# Editing a Three-Sided Grip on SBDS: Grease, Charge and a Strand Edge

The site considered here, on the ribosome maturation protein SBDS, asks a binder to do three things at once. It must cover a greasy patch shared by helices and a strand, satisfy polar backbone groups along that strand, and live beside a mix of acidic and basic side chains. Grease alone would leave the polar groups unpaired, and charge alone would leave the patch exposed. SBDS is best known for helping to prepare the large ribosomal subunit for translation.

Target, SBDS: PCCSQALEVIRQLKESMEIQRAHMRLRLVLPAKEAKRLKEKLKPLLQVVESEDFDEELEMVVLVDPGCFREIDELIRCETKGRGSLEVLNLKDVEEGEEKF

Starting binder, a small helical protein: SRALVRALVEGAIDEARAVLEESLRRTRRRGGRGLERRLRNMRNLFEWFRNVLRSRRYRSFLARLIAAGRPDAAAQAAEDALALFAEIMETLQ

In silico complex, binder last:
């Protein structure tokens, strides 16, 4: 009887705040040679693509879950043999609908 | 003591950030592009983590766990956050 109530409280608390869901904003710069293939491999790891600009290199600004950070970095590093880059950007508002007061 | 641990972590984050800012200023004056990028990434990571820890959502989450009689769960969540941060830090190094 109390078990289902406890489980519901735990579920609600996990949903209301998790560090794993606090997005990180990253800038990715990928060499043109690997860009198409790498973008397809990155797609399931990205939460939001905020911008995408393809000139001589593919530049993306993305939001990711911090739990995916290492995989994203390793994928880029391995696929581009170190020529791609990843920058951590400042994120002023990491939570939808939350006020900063 | 959990509030004390959080305060110490936030203080350590602020101190690390200050050291990184000074190192970044020195590196920019000297023109080390690769080192500058790494320092900037690390500084921004500390800023991100500080913002997460101070965020209303995270604080409300911990407060709800404590109010529900689950301070052990709140402590575990803080430890998980530190472990994730450490993993990201190691990846950037």
């Amino acid at each position: 009887p109390c078990c289902s109530q406890a489980l519901e409280v735990i579920r609600q608390l996990k949903e209301s705040m998790e560090i794993q869901r606090a997005h990180m904003r990253l800038r990715l710069v990928l060499p043109a040679k690997e860009a198409k293939r790498l973008k397809e491999k990155l797609k399931p790891l990205l939460q939001v693509v905020e911008s995408e600009d393809f000139d001589e290199e593919l530049e993306m600004v993305v939001l990711v879950d911090p739990g995916c950070f290492r995989e994203i970095d390793e994928l880029i590093r391995c696929e581009t043999k170190g020529r791609g880059s990843l920058e951590v950007l400042n994120l002023k508002d990491v939570e939808e609908g939350e006020e900063k007061f | 003591s959990r509030a004390l641990v959080r305060a110490l972590v936030e203080g350590a984050i602020d101190e690390a950030r200050a050291v990184l800012e000074e190192s970044l200023r020195r590196t920019r004056r000297r023109g080390g592009r690769g080192l500058e990028r790494r320092l900037r990434n690390m500084r921004n990571l500390f800023e991100w983590f500080r913002n997460v820890l101070r965020s209303r959502r995270y604080r409300s989450f911990l407060a709800r766990l404590i109010a529900a009689g689950r301070p052990d769960a709140a402590a575990q969540a803080a430890e998980d956050a530190l472990a994730l941060f450490a993993e990201i830090m190691e990846t950037l190094q």

Every structure and every effect on binding described below is a prediction from computer models, not a measurement.

On the target, I19, M24, P66 and F69 supply much of the grease. E87 and V88 lie on the strand, while E15, E18 and R70 bring charge. The starting binder laid helix 2 along the strand, with W48, F49 and V52 reaching the greasy patch. Helix 4 covered the patch from another side with L84 and I88, and helix 3 added F61 and L65 near the target's L13. Each round below tested one or two edits on the best design so far.

## Round 1: A77V

A77V enlarged a small side chain on the binder's helix 4, and its predicted effect was neutral. The best design so far stayed as it was. Neither A77 nor V77 held a steady contact with the target, so the extra grease probably had little to act on. Elsewhere, the binder's W48 no longer packed against the target's A22, a loss that came with no clear change in predicted binding.

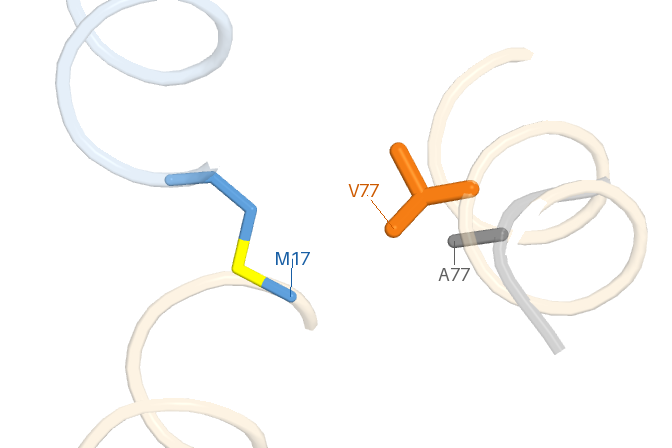
Close-up of A77V near the target's M17, with the old side chain gray, the new one orange and the target residue blue. In every panel, a dashed line is a polar contact in that particular model; the discussion ignores those that don't recur across predictions.

## Round 2: N44Q and L65W

This round paired N44Q on helix 2 with L65W on helix 3. Together they were computed to be unfavorable, and neither was kept. The side chain of N44 had hydrogen-bonded to the backbone of the target's V88 while resting against V88, L89 and N90. L65 had packed against the target's L13. The model could not place either replacement reliably. Glutamine keeps the amide but is longer, which may have suited this close-fitting spot poorly; the pair does not show which edit did the harm.

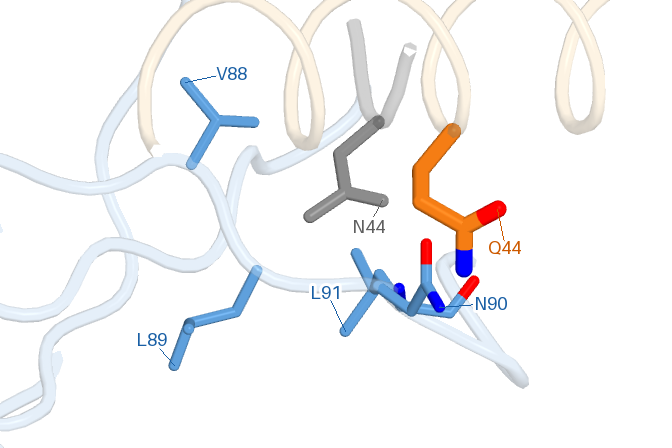
Close-up of N44Q laid onto the earlier design's pose, with the target's V88, L89, N90 and L91.

## Round 3: N44W and F61M

Here N44W on helix 2 was joined by F61M on helix 3. The pair was expected to hurt binding, so the best design so far did not change. N44W replaced the amide that had bonded to the target's V88 backbone with a much bulkier aromatic group. F61M exchanged an aromatic ring that had touched the target's L13 for a flexible, greasy chain. Neither new side chain settled into a dependable position. Tryptophan's size may have been a problem at 44, but the two effects cannot be separated.

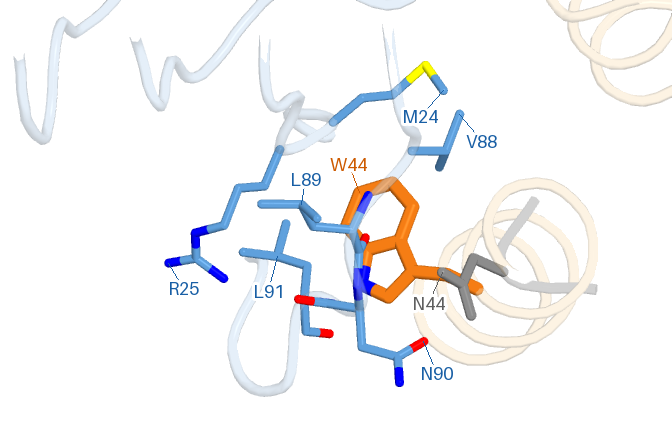
Close-up of N44W laid onto the earlier design's pose, with the target's M24, R25, V88, L89, N90 and L91.

## Round 4: I88Y

I88Y put a larger, more polar side chain on helix 4, and the predicted effect was negative. The edit was dropped. I88 had sat against the target's M24, P66 and F69, a thoroughly greasy setting, whereas the model offered no trustworthy position for Y88. Tyrosine is aromatic, but it is also bigger than isoleucine and carries a hydroxyl, so either size or polarity could plausibly explain the loss.

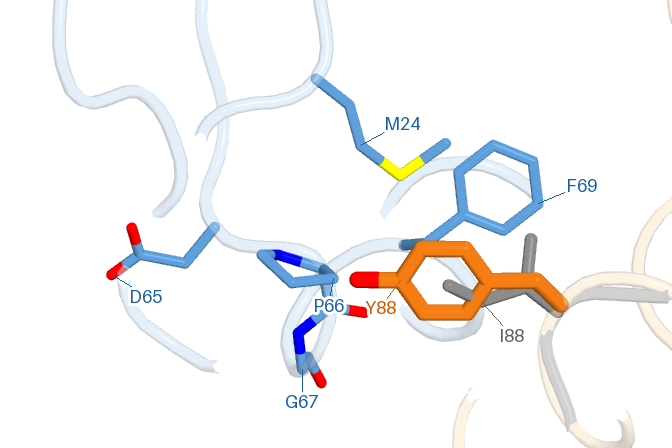
Close-up of I88Y laid onto the earlier design's pose, with the target's M24, D65, P66, G67 and F69.

## Round 5: N51Q and L84G

N51Q on helix 2 and L84G on helix 4 were tried together, and the combination was computed to be unfavorable. The best design so far was retained. N51 had only grazed the target's L91, while L84 had packed on I19, Q20 and P66. Glycine has no side chain with which to replace that greasy contact, which probably mattered. Still, the new arrangement was modelled without confidence, and N51Q's share is unknown.

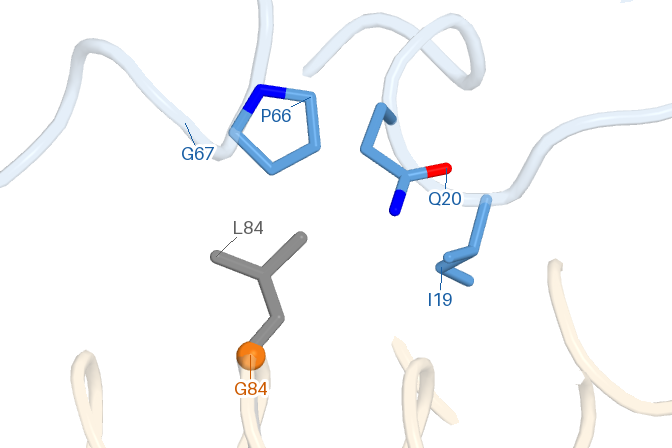
Close-up of L84G laid onto the earlier design's pose, with the target's I19, Q20, P66 and G67.

## Round 6: S55Y and R57D

The edits were S55Y, in a loop, and R57D, at helix 3. Their joint predicted effect was negative, and both were set aside. S55 had lightly met the target's E98, and R57 had come close to E96. R57D therefore swapped a positive charge for a negative one beside an acidic stretch of the target, and repulsion is a reasonable suspicion. With no dependable position for either new side chain, and two edits made at once, it remains only that.

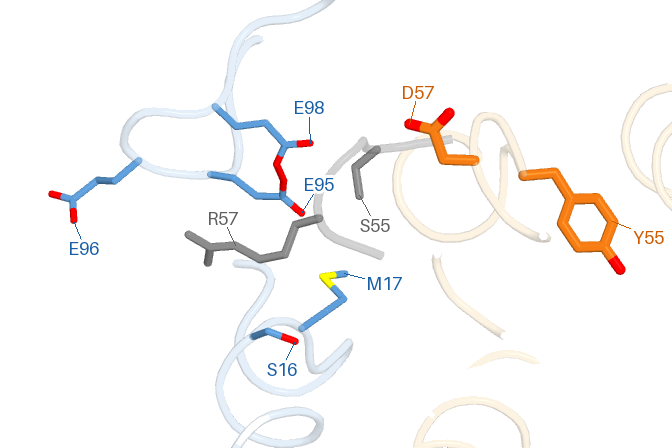
Close-up of R57D and S55Y laid onto the earlier design's pose, with the target's S16, M17, E95, E96 and E98.

## Round 7: T91I

T91I exchanged a small polar side chain on helix 4 for a greasier one, and it was expected to help binding. The edit was carried forward, making this the new best design so far. T91 had packed on the target's F69 and D73; I91 kept both contacts and added R70. The larger hydrophobic surface probably suited F69 in particular. Since this edit was made alone, the predicted gain belongs to it.

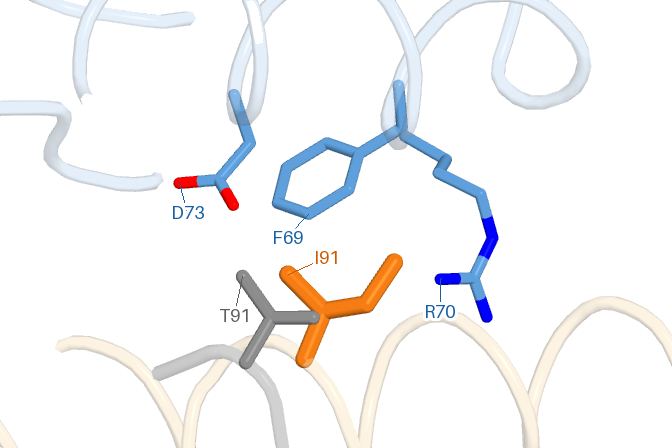
Close-up of T91I with the target's F69, R70 and D73.

## Round 8: F46Y and F61H

F46Y on helix 2 was combined with F61H on helix 3, and binding was predicted to suffer. Neither edit joined the best design so far. Position 46 had no steady contact with the target before or after. F61, now resting on the target's S16, lost that contact when it became histidine, and the whole binder shifted in the model. Histidine is more polar than phenylalanine, which may have weakened its hold, though the pair leaves F46Y's part open.

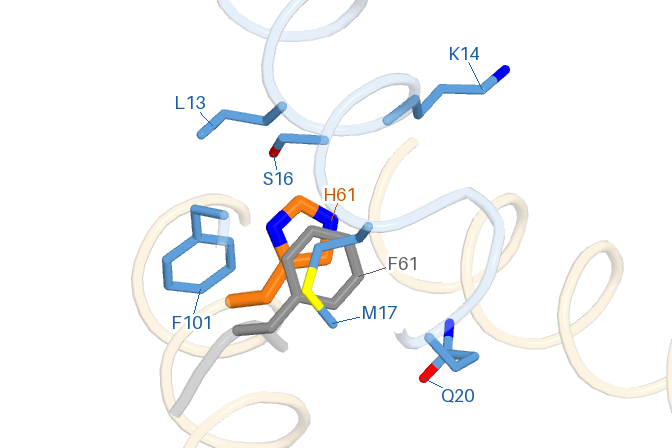
Close-up of F61H with the target's L13, K14, S16, M17, Q20 and F101.

## Round 9: F61M and A77G

F61M returned on helix 3, this time with A77G on helix 4. The pair was computed to be strongly unfavorable, and the best design so far was left alone. F61 had packed on the target's S16, while A77 had no steady contact to lose. Neither replacement was placed with confidence. Methionine keeps the grease but gives up the aromatic ring, a possible cost; A77G may equally have contributed.

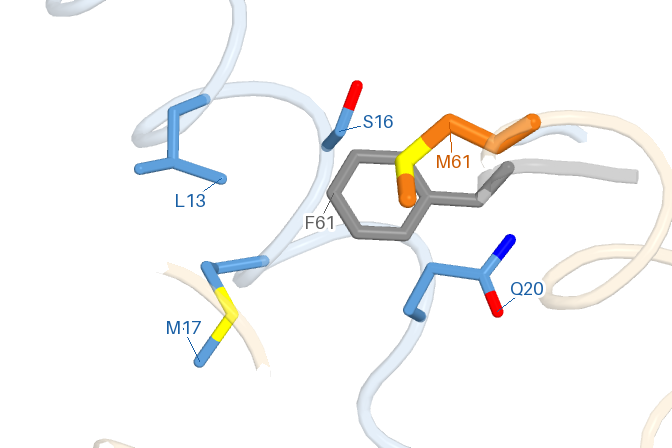
Close-up of F61M laid onto the earlier design's pose, with the target's L13, S16, M17 and Q20.

## Round 10: E87D and I88S

Two neighbors on the binder's helix 4 changed together, E87D and I88S, with a strongly negative predicted effect. Both were discarded. The binder's E87 had packed on the target's R70 and formed a salt bridge with it. Aspartate carries the same charge on a shorter side chain. I88 had covered the target's M24, P66 and F69, where serine offers little grease. That loss is a likely contributor, but the model placed neither new residue reliably, and the pair cannot divide the blame.

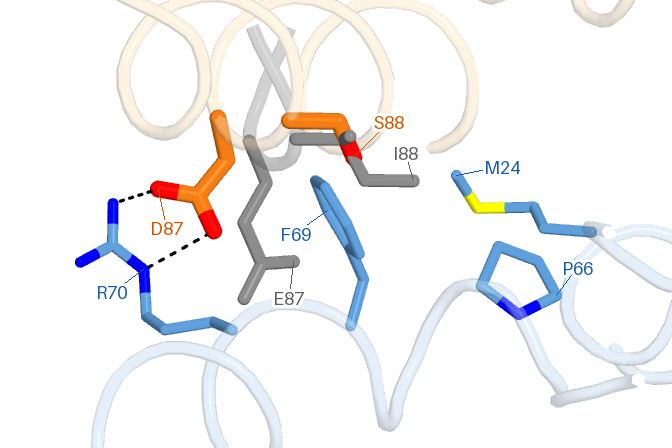
Close-up of I88S and E87D with the target's M24, P66, F69 and R70.

## Round 11: F61H

F61H was now tested by itself on helix 3, and it was expected to hurt. The best design so far kept its phenylalanine. The contacts do not explain this: H61 still packed on the target's S16, and after a shift in pose the binder's Y58 even gained a contact with I19. The added polarity of histidine is one possible cause. What the round does establish is that, in the model, F61H was unfavorable without any partner.

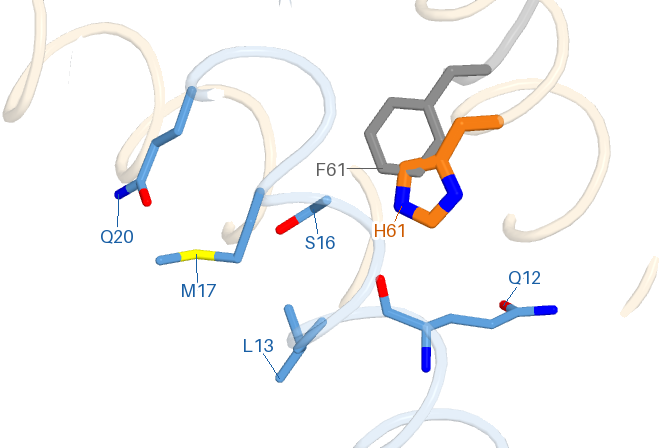
Close-up of F61H with the target's Q12, L13, S16, M17 and Q20.

## Round 12: L45F and E87D

L45F on helix 2 was paired with E87D on helix 4, and the predicted effect was strongly positive. Both edits entered the new best design so far. L45 had merely brushed the target's M24 and V88; F45 packed on M24, plausibly because its aromatic side chain is larger. The binder's D87, by contrast, lost the salt bridge to the target's R70 and only skimmed it.

The pose also shifted. The N41 side chain gained a hydrogen bond to the backbone of the target's L86 and packed on V88, and W48 reached H23, while I88 let go of M24. The gain belongs to the pair, because neither edit was isolated.

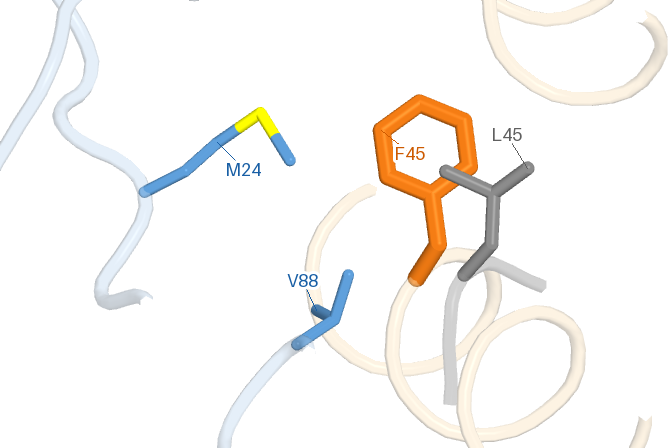
Close-up of L45F with the target's M24 and V88.

## Round 13: F61H

F61H was tried again, on the changed background, and was computed to be strongly unfavorable. It was not adopted. In the new pose F61 had packed on the target's E15, S16 and E18; H61 kept only E18. The binder shifted once more, and N41 lost its bond to the L86 backbone. D87 did form a salt bridge with the target's R70, but that was evidently not enough to compensate. The smaller contact area at 61 offers a likely partial reason.

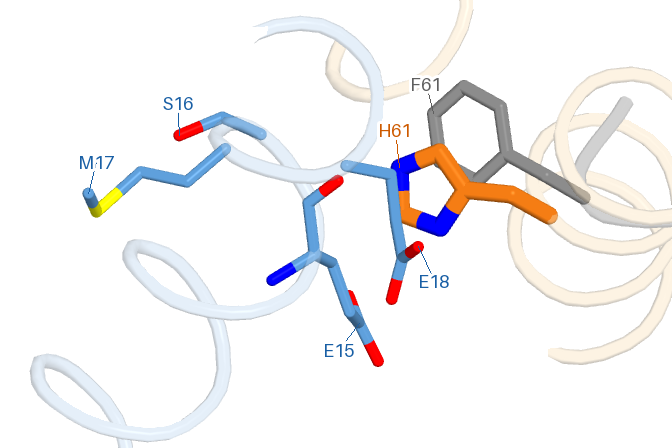
Close-up of F61H with the target's E15, S16, M17 and E18.

## Round 14: L84Q

L84Q placed a polar amide on helix 4, and the predicted effect was strongly negative. The leucine stayed. L84 had packed on the target's I19 and P66, both greasy, and the model found no convincing position for Q84. Glutamine is similar in size to leucine, so polarity is the more natural suspect. This single edit also makes it more plausible that losing L84 mattered in the earlier pair with N51Q.

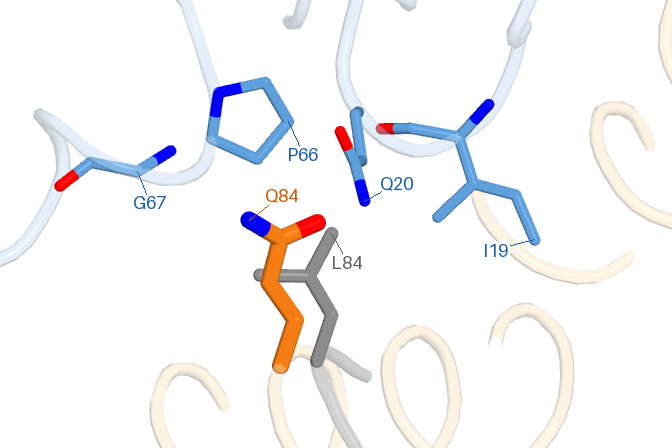
Close-up of L84Q with the target's I19, Q20, P66 and G67.

## Round 15: R2S and R64G

R2S on helix 1 and R64G on helix 3 each removed a positive charge, and together they were expected to hurt binding. The best design so far was unchanged. Position 2 met nothing steadily in either version. R64 had skirted the target's E15, whereas G64 lay near V9 and L13. As the pose shifted, F61 traded E15 for M17, N44 lost N90, and D87 gained a salt bridge with the target's R70. Losing positive charge near E15 may have cost something, but these mixed changes do not settle it.

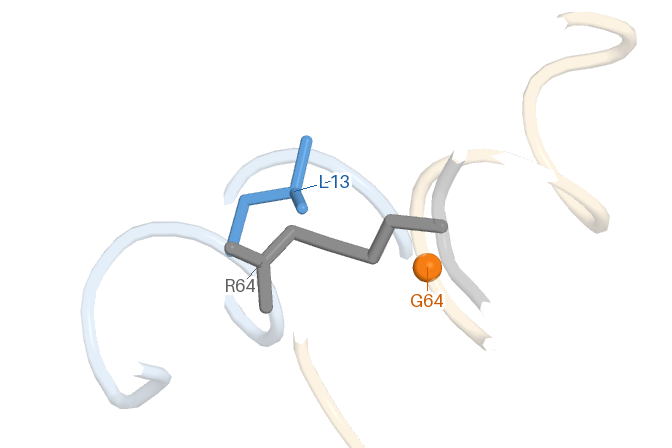
Close-up of R64G, with the old binder laid onto the new pose, beside the target's L13.

## Round 16: N41G

N41G stripped a side chain from helix 2, and the edit was computed to be strongly unfavorable. Asparagine was kept. The side chain of N41 had hydrogen-bonded to the backbone of the target's L86 and V88 while packing on E87 and V88. G41 merely skimmed V88. Glycine has no side chain to make those bonds, which is the likeliest reason for the loss. New salt bridges from the binder's D87 and E90 to the target's R70, and a contact between I88 and M24, did not make up for it.

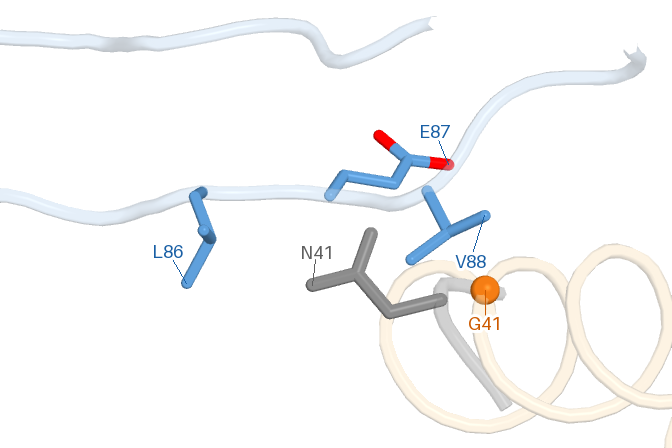
Close-up of N41G with the target's L86, E87 and V88.

## Round 17: R6L and Y58R

R6L on helix 1 accompanied Y58R on helix 3, and the predicted effect was strongly negative. Neither was carried forward. R6 had no steady contact with the target, while Y58 had packed on E18. An arginine opposite that glutamate might look attractive on charge alone, yet the model could not position it dependably. Losing the aromatic ring may have mattered, but the contacts do not explain the size of the drop, nor do they separate the two edits.

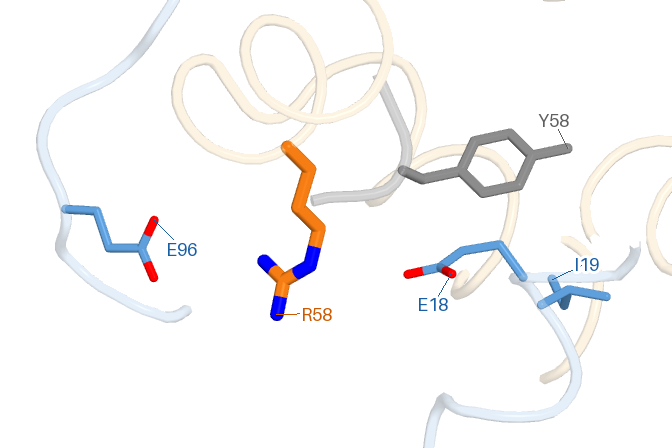
Close-up of Y58R laid onto the earlier design's pose, with the target's E18, I19 and E96.

## Round 18: R2E and Q76R

R2E on helix 1 was tested with Q76R on helix 4, and the pair was computed to be favorable. Both edits were carried into the best design so far. E2, like R2, had no steady contact with the target, and R76 just reached Q12. Elsewhere, Y58 gained I19 and D80 gained S16, while L84 lost I19. These modest exchanges give no firm reason for the gain, and the pair does not reveal which edit supplied it.

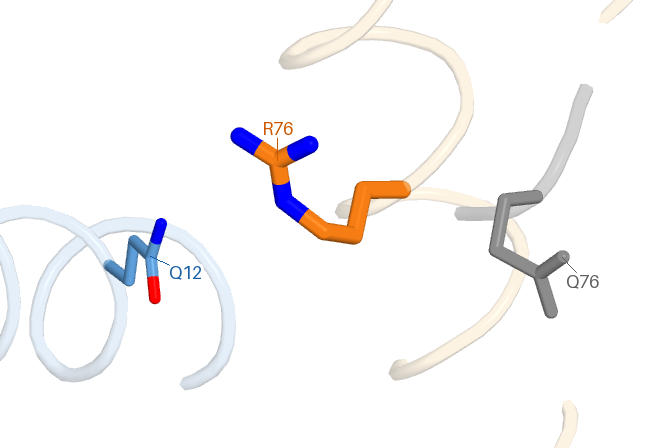
Close-up of Q76R with the target's Q12.

## The best design overall

The design from round 18 finished as the best, carrying R2E, L45F, Q76R, E87D and T91I. Its predicted binding was far better than that of the starting binder, and its interface was modelled with confidence. Whether it binds in reality is unknown.

Final binder: SEALVRALVEGAIDEARAVLEESLRRTRRRGGRGLERRLRNMRNFFEWFRNVLRSRRYRSFLARLIAAGRPDAAARAAEDALALFADIMEILQ

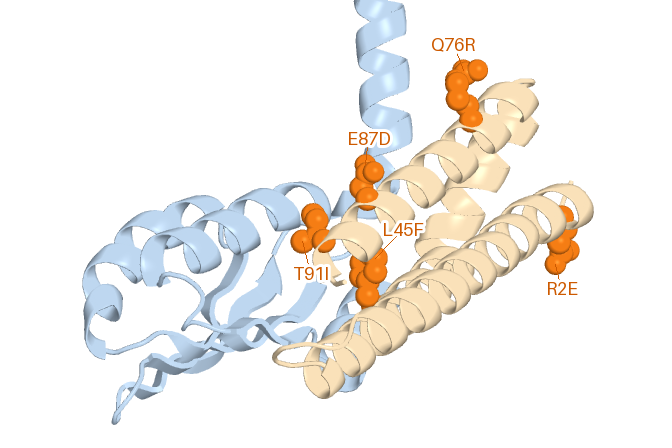
The whole final complex, with the target pale blue, the binder pale orange and the side chains that differ from the start shown as orange spheres.

## What this target wants from a binder

Along the strand, the predictions favor compact amides. N41 and N44 both bond through their side chains to the target's backbone, at L86 and V88 for the first and at V88 for the second. The case for N41 is the clearer one, since N41G was tested alone; the failures of N44Q and N44W came in pairs.

Over the grease, they favor hydrophobic side chains that fit. Leucine at 84 and isoleucine at 88 each outperformed a polar or missing alternative, with L84Q and I88Y as the isolated tests. Isoleucine at 91 was a predicted gain in its own right beside F69. Phenylalanine at 45 looks promising against M24, but it arrived with E87D. W48, F49 and V52 fill the center of the patch in the final model, though no edit tested them.

On helix 3, phenylalanine at 61 is the safest choice: histidine was predicted to hurt alone on two backgrounds, and methionine failed twice in company. Y58 and R57, near the target's E18, also seem worth keeping, with the caution that each was tested only in a pair.

Charge calls for more restraint. Acid at 87 can pair with the target's R70, yet the best designs did not depend on that bridge, and E87D appeared in both a strongly unfavorable pair and a strongly favorable one. Edits away from the interface, at 2, 76 and 77, are hard to read from contacts alone. What the predictions most consistently advise against is putting polarity into the greasy patch, or removing the side chains that hold the strand.